# Interface mutations in a nanobody designed against an alphaproteobacterial membrane-binding protein

Target (possibly a single domain of the protein): MNRLTPILLTTLLCLTSSIALGETVSTSDLEKRSGIIYKKKSNIPFTGSVKGSSVDGYFFKKTYKNGQVAGPYESYHKNGQLWFRGSFKNGKYEGRWESYYSDGRLNHQYTGTYKNGEKISD

Starting nanobody: QVKLEESGGGSVQAGGSLRLSCAASGHIDPFVRYGWFRQVPGKEREGVARILTMPGDKWYADSVRDRFTISQDNAKNTVYLQMNSLKLEDTAIYYCTLNDLLDGGFSEPDMVWGQGTQVTVSS

A model of the two together, with the target as the first chain:
Amino acid sequence: MNRLTPILLTTLLCLTSSIALGETVSTSDLEKRSGIIYKKKSNIPFTGSVKGSSVDGYFFKKTYKNGQVAGPYESYHKNGQLWFRGSFKNGKYEGRWESYYSDGRLNHQYTGTYKNGEKISD
Amino acid sequence: QVKLEESGGGSVQAGGSLRLSCAASGHIDPFVRYGWFRQVPGKEREGVARILTMPGDKWYADSVRDRFTISQDNAKNTVYLQMNSLKLEDTAIYYCTLNDLLDGGFSEPDMVWGQGTQVTVSS
């Protein structure tokens, strides 16, 4: 208990500091191997967030757990307006998703509640 | 699995026009994006046009901007590429593509590709 406390607190503090700071890497720090995301030169599937631009110039922040998409997602139009916001569970759209046009109007086609990758309500 | 089938390729003289079609079949996920790539033999494939937001924003390579128009008919699961004012350098195999709209940065390895359709522009 007492000897584990300093080490555990340090480890927990590093983990909470990373989570609290929203530790994020760039797309160039990552690679995909057989569908799983890794940091380059690592054999441990990536857990954390990535920020970057798509090949189309849209900005995004995407969250991975054990190399698979899981958790919060956000992306932005070139003018900085929110494009998509939602989350993934087990690689599938899950929960509330919102989408907007570049002028800030709600995009009703994508906006709604999702379960197992399918829209179940507006 | 999703399958993509291109059509509308062929031969045309420079300055002419062609319209490519791509029909998608199978299960299509709700957040997908369509695009067109082309490849000249011996060169790497290059992106030509993509629909970024449905319905909405489109992207074009600088070499085809103002000459090519991408469009989509959601009811038919079909995407089109209208190619006007064609040039000799537009000669290539044209591929329809589909990928996850939200994939951001890793999309090429996970794209669905059609078999390609030849476009040949002659003087």
């Amino acid at each position: 208990m007492n000897r584990l406390t300093p080490i555990l607190l340090t480890t927990l503090l590093c983990l909470t500091s990373s989570i609290a700071l929203g530790e994020t890497v760039s797309t160039s720090d990552l690679e995909k191997r057989s569908g799983i995301i890794y940091k380059k030169k690592s054999n441990i599937p990536f857990t954390g967030s990535v920020k970057g631009s798509s090949v189309d110039g849209y900005f995004f922040k995407k969250t991975y757990k054990n190399g698979q998409v899981a958790g919060p997602y956000e992306s932005y139009h070139k003018n900085g307006q929110l494009w998509f916001r939602g989350s993934f569970k087990n690689g599938k759209y899950e929960g509330r998703w919102e989408s907007y046009y570049s002028d800030g109007r709600l995009n009703h086609q994508y906006t709604g509640t999702y379960k197992n990758g399918e829209k179940i309500s507006d | 699995q999703v399958k993509l089938e291109e059509s509308g390729g062929g031969s045309v003289q420079a300055g002419g026009s062609l319209r490519l079609s791509c029909a998608a079949s199978g299960h299509i996920d709700p957040f997908v994006r369509y695009g067109w790539f082309r490849q000249v033999p011996g060169k790497e494939r290059e992106g030509v046009a993509r629909i970024l937001t449905m319905p909405g924003d489109k992207w074009y390579a600088d070499s085809v901007r103002d000459r090519f128009t991408i469009s989509q008919d959601n009811a038919k699961n079909t995407v089109y590429l209208q190619m006007n004012s064609l040039k000799l350098e537009d000669t290539a195999i044209y591929y329809c593509t589909l990928n996850d709209l939200l994939d951001g940065g890793f999309s090429e390895p996970d794209m669905v590709w059609g078999q390609g359709t030849q476009v040949t522009v002659s003087s």

The site lay largely on the target's β-strands and adjoining loops. In the starting design, binder CDR1 met an aromatic patch around target Phe84, Tyr93 and Trp97, CDR2 lay against target Asp56 and Trp83, and CDR3 reached target Lys62, Lys32 and Ile37. Residues are numbered sequentially along each chain, not by an antibody scheme. All structures and effects come from a predictive model, and real binding may differ.

Each variant was compared with the parent sequence, the best design up to that point. Mutations always refer to the binder.

## 1. L101M and F106Y

In CDR3, Leu101 lay against target Trp83 and Phe84, and Phe106 against target Thr27, Leu30 and Ile37. Computed binding went down, and the variant could not be placed reliably. The added tyrosine hydroxyl may have suited a largely aliphatic patch poorly, although L101M could also have been responsible.

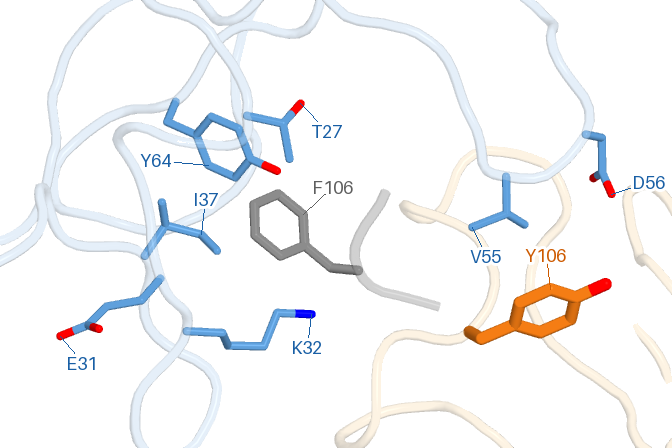
F106Y (old side chain gray, new orange) is overlaid on the parent pose near target Thr27, Lys32 and Ile37 (blue). In every panel, a dashed line is a polar contact in that particular model; only those that persist from model to model count as bonds in the text.

## 2. F31Y, R50A, P55R and L102I

Phe31 occupied the target's aromatic patch, Arg50 formed a salt bridge with target Asp56, Pro55 touched target Tyr101, and Leu102 contacted target Tyr73, Phe84 and Trp97. The variant was a far poorer predicted binder, with no dependable pose. Losing the Arg50 charge was one plausible cause among several.

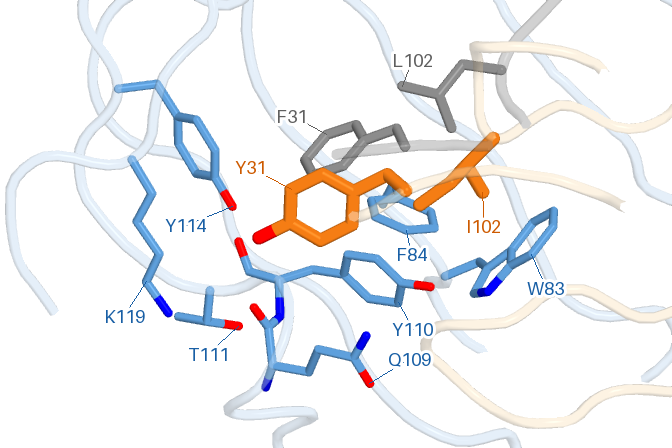
L102I and F31Y are overlaid on the parent pose, with target Trp83, Phe84, Tyr110 and Tyr114.

## 3. F31S, F106Y and S107G

Phe31 and Phe106 anchored separate hydrophobic patches, whereas Ser107 had no stable partner. Computed binding fell sharply, and the binding mode became uncertain. Serine was probably too small and polar to cover the target rings around position 31.

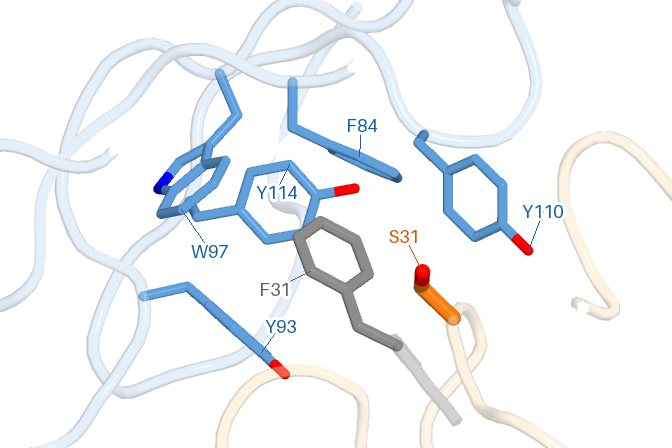
F31S is overlaid on the parent pose among target Phe84, Tyr93, Trp97, Tyr110 and Tyr114.

## 4. P55S, L102A and S107I

Pro55 rested on target Tyr101, Leu102 sat among aromatic side chains with its backbone hydrogen-bonded to target Lys62, and Ser107 was free. A much poorer predicted binder resulted, lacking a well-defined pose. Alanine may have left the space at position 102 underfilled.

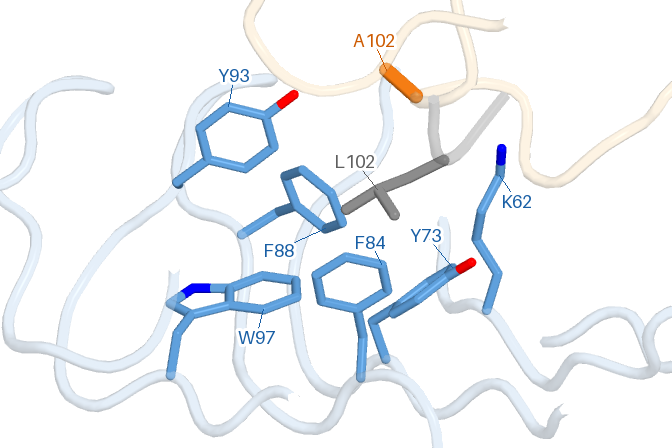
L102A is shown with target Lys62, Tyr73, Phe84 and Trp97.

## 5. R33S, T53V, D57G and G104V

Arg33 paired with target Asp56, and Thr53 hydrogen-bonded to target Trp83. Asp57 and Gly104 only grazed the surface. Computed binding dropped steeply, and no trustworthy complex emerged. Serine cannot form the salt bridge, nor valine the side-chain hydrogen bond, so either loss may have contributed.

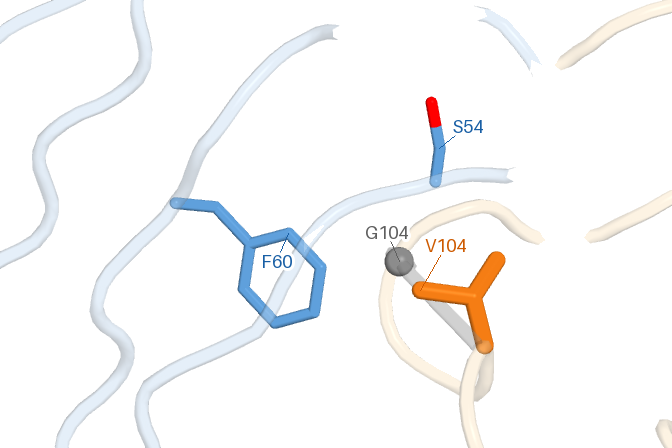
G104V is shown beside target Ser54 and Phe60.

## 6. M54G and L102A

Met54 in CDR2 lay on target Tyr110 and made backbone hydrogen bonds to it and to target Asn107, while Leu102 contacted target Tyr73, Phe84 and Trp97. This was a poorer predicted binder, again without a settled pose. Both mutations removed nonpolar surface, but their effects could not be separated here.

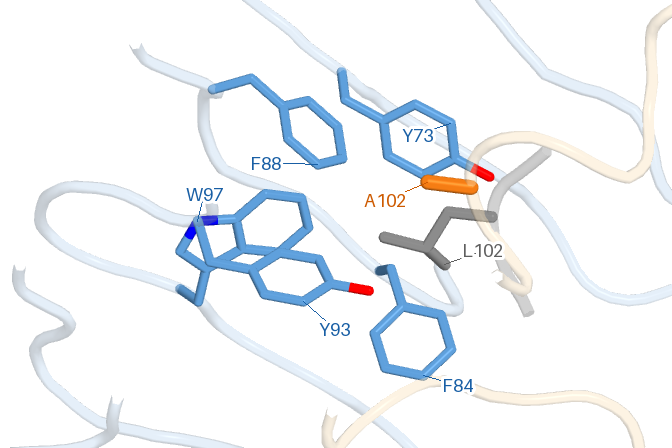
L102A is shown with target Tyr73, Phe84, Phe88 and Trp97.

## 7. D29G, M54G, G105E and S107R

Asp29 and Ser107 had no lasting contacts, Met54 lay on target Tyr110, and Gly105 skimmed target Thr27, Ser54 and Phe60. Computed binding went up, and this variant became the parent sequence.

Glu105 packed against target Phe60, formed a salt bridge with target Lys62 and hydrogen-bonded to target Tyr64. Arg107 reached target Val55, while Gly29 and Gly54 made little or no contact. An acid beside the lysine offered a likely explanation, though it was not tested alone. M54G was tolerated here, pointing to L102A as the likelier problem in variant 6.

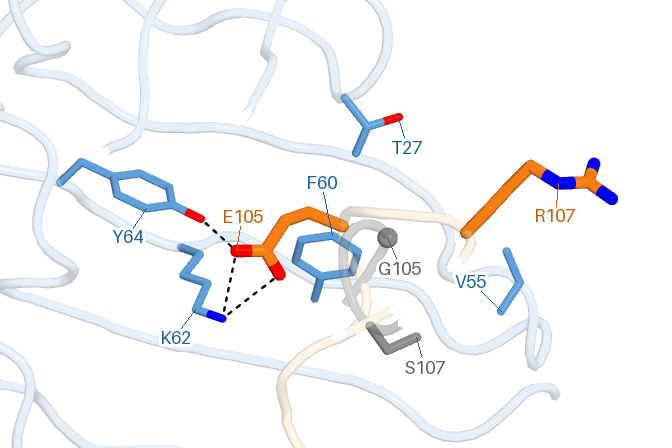
G105E and S107R are shown with target Val55, Phe60, Lys62 and Tyr64.

## 8. R33G and D110S

Arg33 and Asp110 formed salt bridges with target Asp56 and Lys32, respectively. Computed binding decreased. Neither replacement held a contact, suggesting that at least one of these charge pairs mattered.

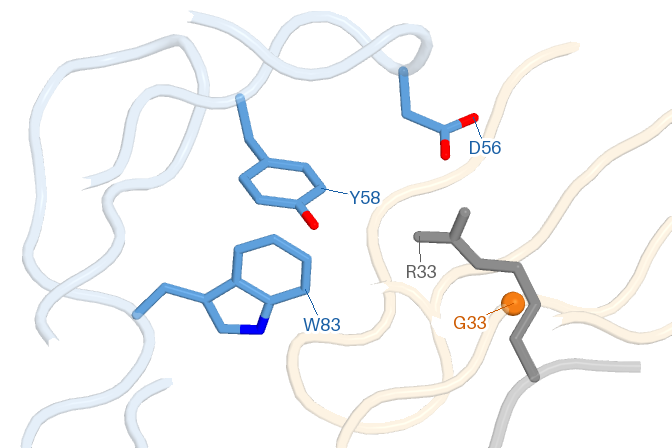
R33G is shown near target Asp56, Tyr58 and Trp83.

## 9. G54Y, E105P and F106W

Gly54 brushed target Trp83, Glu105 engaged target Phe60, Lys62 and Tyr64, and Phe106 covered target Leu30, Glu31, Lys32 and Ile37. The outcome was a far poorer predicted binder.

The pose shifted. Tyr54 packed extensively, including against target Trp83 and Tyr101, and made new hydrogen bonds. However, Pro105 lost the salt bridge and hydrogen bond, and Trp106 contacted only target Thr27 and Leu30. The CDR3 losses apparently outweighed any CDR2 gain.

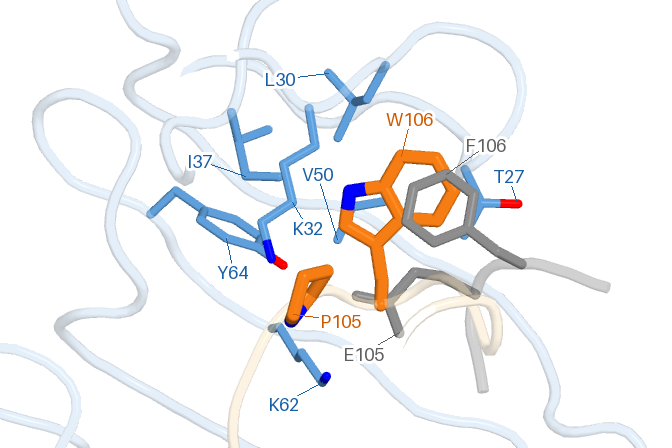
F106W and E105P are shown near target Leu30, Ile37, Lys62 and Tyr64, with the parent overlaid on the new pose.

## 10. F31W and G104V

Phe31 contacted target Phe84, Tyr93, Trp97, Tyr110 and Tyr114, and Gly104 lay loosely near target Ser54 and Tyr58. Computed binding went down. Trp31 kept the same partners and Val104 packed on target Ser54 and Phe60, so the contacts did not explain the decline.

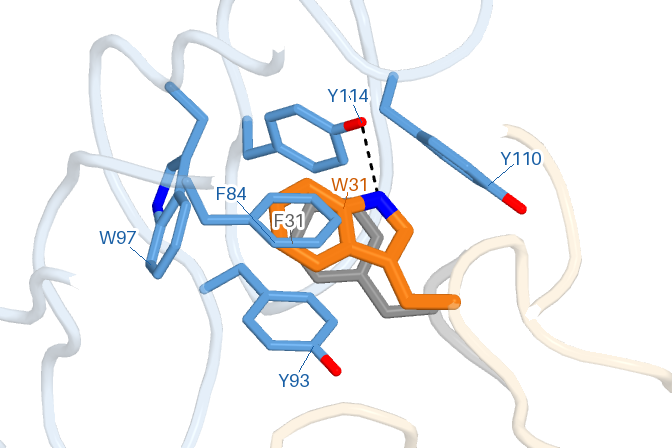
F31W is shown among target Phe84, Tyr93, Trp97, Tyr110 and Tyr114.

## 11. F31M, G104D and E108H

Phe31 filled the aromatic patch, Gly104 made only glancing contacts, and Glu108 had no steady partner. The variant was a better predicted binder and replaced the parent sequence.

In a shifted pose, Met31 lay against target Tyr73, Phe84, Tyr93 and Trp97. Asp104 hydrogen-bonded to target Tyr58 despite approaching the like-charged target Asp56, and His108 remained unengaged. Flexible methionine may have adapted well to the rings, but no single mutation could be credited.

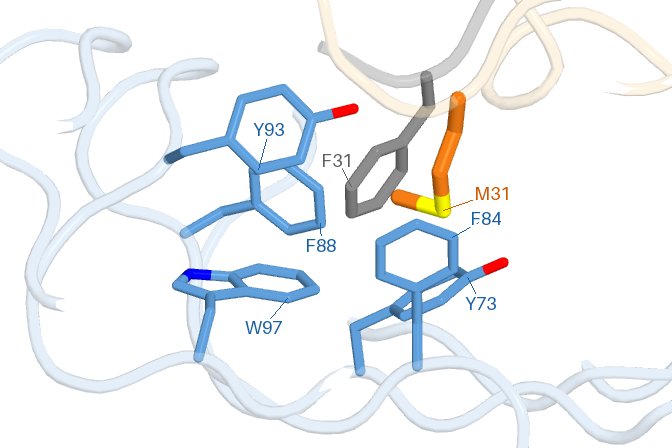
F31M is shown with target Tyr73, Phe84, Tyr93 and Trp97, with the parent overlaid on the new pose.

## 12. L52M and P55G

In CDR2, Leu52 contacted target Asp56, Tyr58 and Trp83, and Pro55 rested on target His77. Computed binding rose, and both mutations were carried into the parent sequence.

Met52 kept the same partners, while Gly55 made only light contact. New hydrogen bonds joined the binder's Gly54 backbone to target Trp83, and binder His27 to target Glu118. A more flexible loop may have settled closer to the tryptophan.

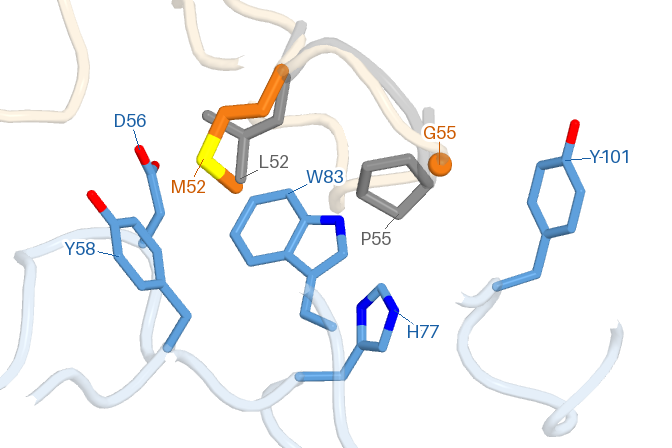
L52M and P55G are shown with target Asp56, Tyr58, His77 and Trp83.

## 13. R33N, R50I and D57N

Arg33 and Arg50 both paired with target Asp56, and Asp57 with target Lys78. Computed binding fell greatly, leaving no credible pose. The neutral replacements could form none of these salt bridges, which probably helped to position CDR1 and CDR2.

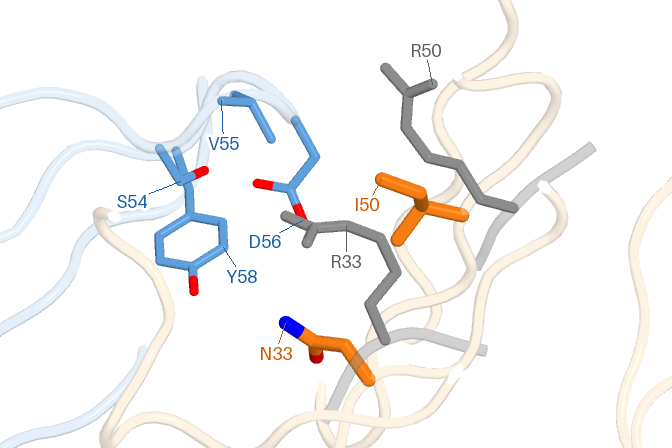
R33N and R50I are shown near target Val55, Asp56 and Tyr58.

## 14. M31I, R33F, L102A and F106W

Met31 sat in the aromatic patch, Arg33 paired with target Asp56, Leu102 contacted target Tyr73 and Phe88, and Phe106 covered target Leu30 and Ile37. This combination gave a poorer predicted binder.

The pose moved, and Trp106 gained contacts, including a hydrogen bond to target Tyr64. Ile31 lost target Tyr73 and Trp97, Ala102 retained only target Phe88, and Phe33 traded the salt bridge for packing on target Trp83. These losses may have exceeded the gains.

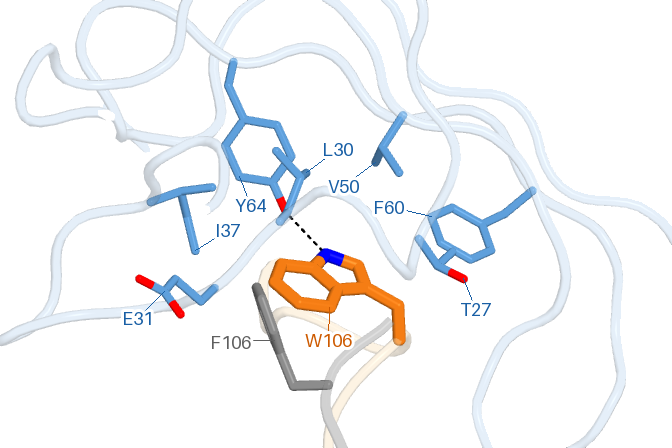
F106W is shown with target Thr27, Leu30, Ile37, Phe60 and Tyr64.

## 15. P30L and L102V

Pro30 touched target Tyr93 and Tyr110. Leu102 packed on target Tyr73 and Phe88 and made a backbone hydrogen bond to target Lys62. Computed binding was essentially unchanged, and the parent sequence was retained.

Leu30 in the binder spread further, onto target Phe84, Trp97 and Tyr114. Val102 exchanged target Tyr73 for Val69 and lost the hydrogen bond. The two effects may have cancelled.

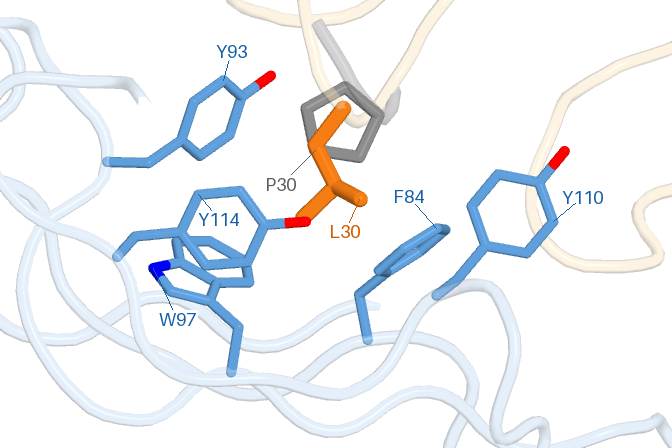
P30L is shown among target Phe84, Tyr93, Trp97, Tyr110 and Tyr114.

## 16. V32T and L102V

Val32 in CDR1 had no persistent target contact, whereas Leu102 reached target Tyr73 and Phe88. The variant was a poorer predicted binder. Thr32 stayed unengaged, and Val102 kept the backbone hydrogen bond but again lost target Tyr73. The shorter side chain may have fitted less well, although an indirect effect of V32T remained possible.

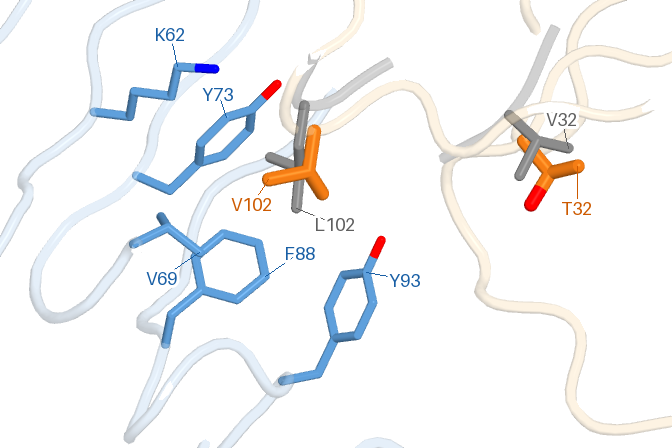
L102V and V32T are shown with target Lys62, Val69, Tyr73 and Phe88.

## 17. V32T, L102V and F106I

Val32 was away from the interface, Leu102 lay on target Tyr73 and Phe88, and Phe106 spanned target Leu30, Glu31, Lys32 and Ile37. Computed binding declined. Val102 again missed target Tyr73, and Ile106 touched only target Lys32. Isoleucine seemed too short for this patch, but the other two mutations had lowered computed binding without it.

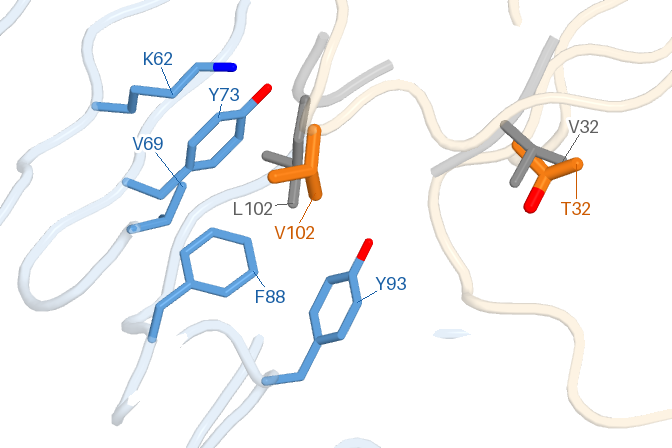
L102V and V32T are shown near target Val69, Tyr73, Phe88 and Tyr93.

## 18. P30K and F106S

Pro30 lay against target Tyr93 and Tyr110, and Phe106 against the patch around target Leu30 and Ile37. Computed binding went down sharply. The pose shifted, Lys30 scarcely reached target Tyr110, and Ser106 held no contact. Polar replacements at both hydrophobic anchors probably loosened the interface.

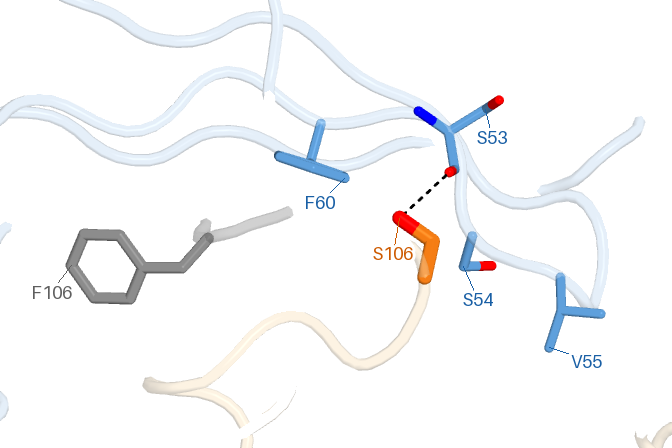
F106S is shown near target Ser54, Val55 and Phe60, with the parent overlaid on the new pose.

## Final design and preferences of the target

The best design was variant 12: QVKLEESGGGSVQAGGSLRLSCAASGHIGPMVRYGWFRQVPGKEREGVARIMTGGGDKWYADSVRDRFTISQDNAKNTVYLQMNSLKLEDTAIYYCTLNDLLDDEFRHPDMVWGQGTQVTVSS

It carried D29G, F31M, L52M, M54G, P55G, G104D, G105E, S107R and E108H. It was a far better predicted binder than the starting nanobody, and its interface was modelled with confidence.

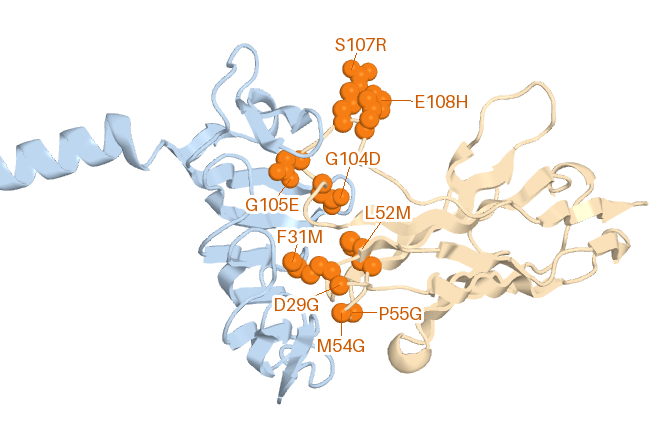
The final complex is shown with the target pale blue, the binder pale orange and the mutated side chains as orange spheres.

The predictions favored nonpolar binder residues on the target's aromatic surface: Pro30 on Tyr93 and Tyr110, Met31 among Tyr73, Phe84, Tyr93 and Trp97, and Met52 and Leu101 against Tyr58 and Trp83. Leucine was preferred at binder position 102, where it reached target Tyr73, and phenylalanine at 106, over target Leu30 and Ile37. Glycines at 54 and 55 suited a backbone approach to target Trp83.

They also favored complementary charges: binder Arg33 and Arg50 at target Asp56, binder Asp57 at target Lys78, binder Glu105 at target Lys62 and Tyr64, and binder Asp103 and Asp110 at target Lys32.

Because mutations were always combined, these assignments remain inferences. The predictions argued against neutralizing the salt bridges, shrinking Leu102 to alanine, replacing Phe106, or putting small polar residues on the hydrophobic patches. Bulkier side chains often added contacts without raising computed binding.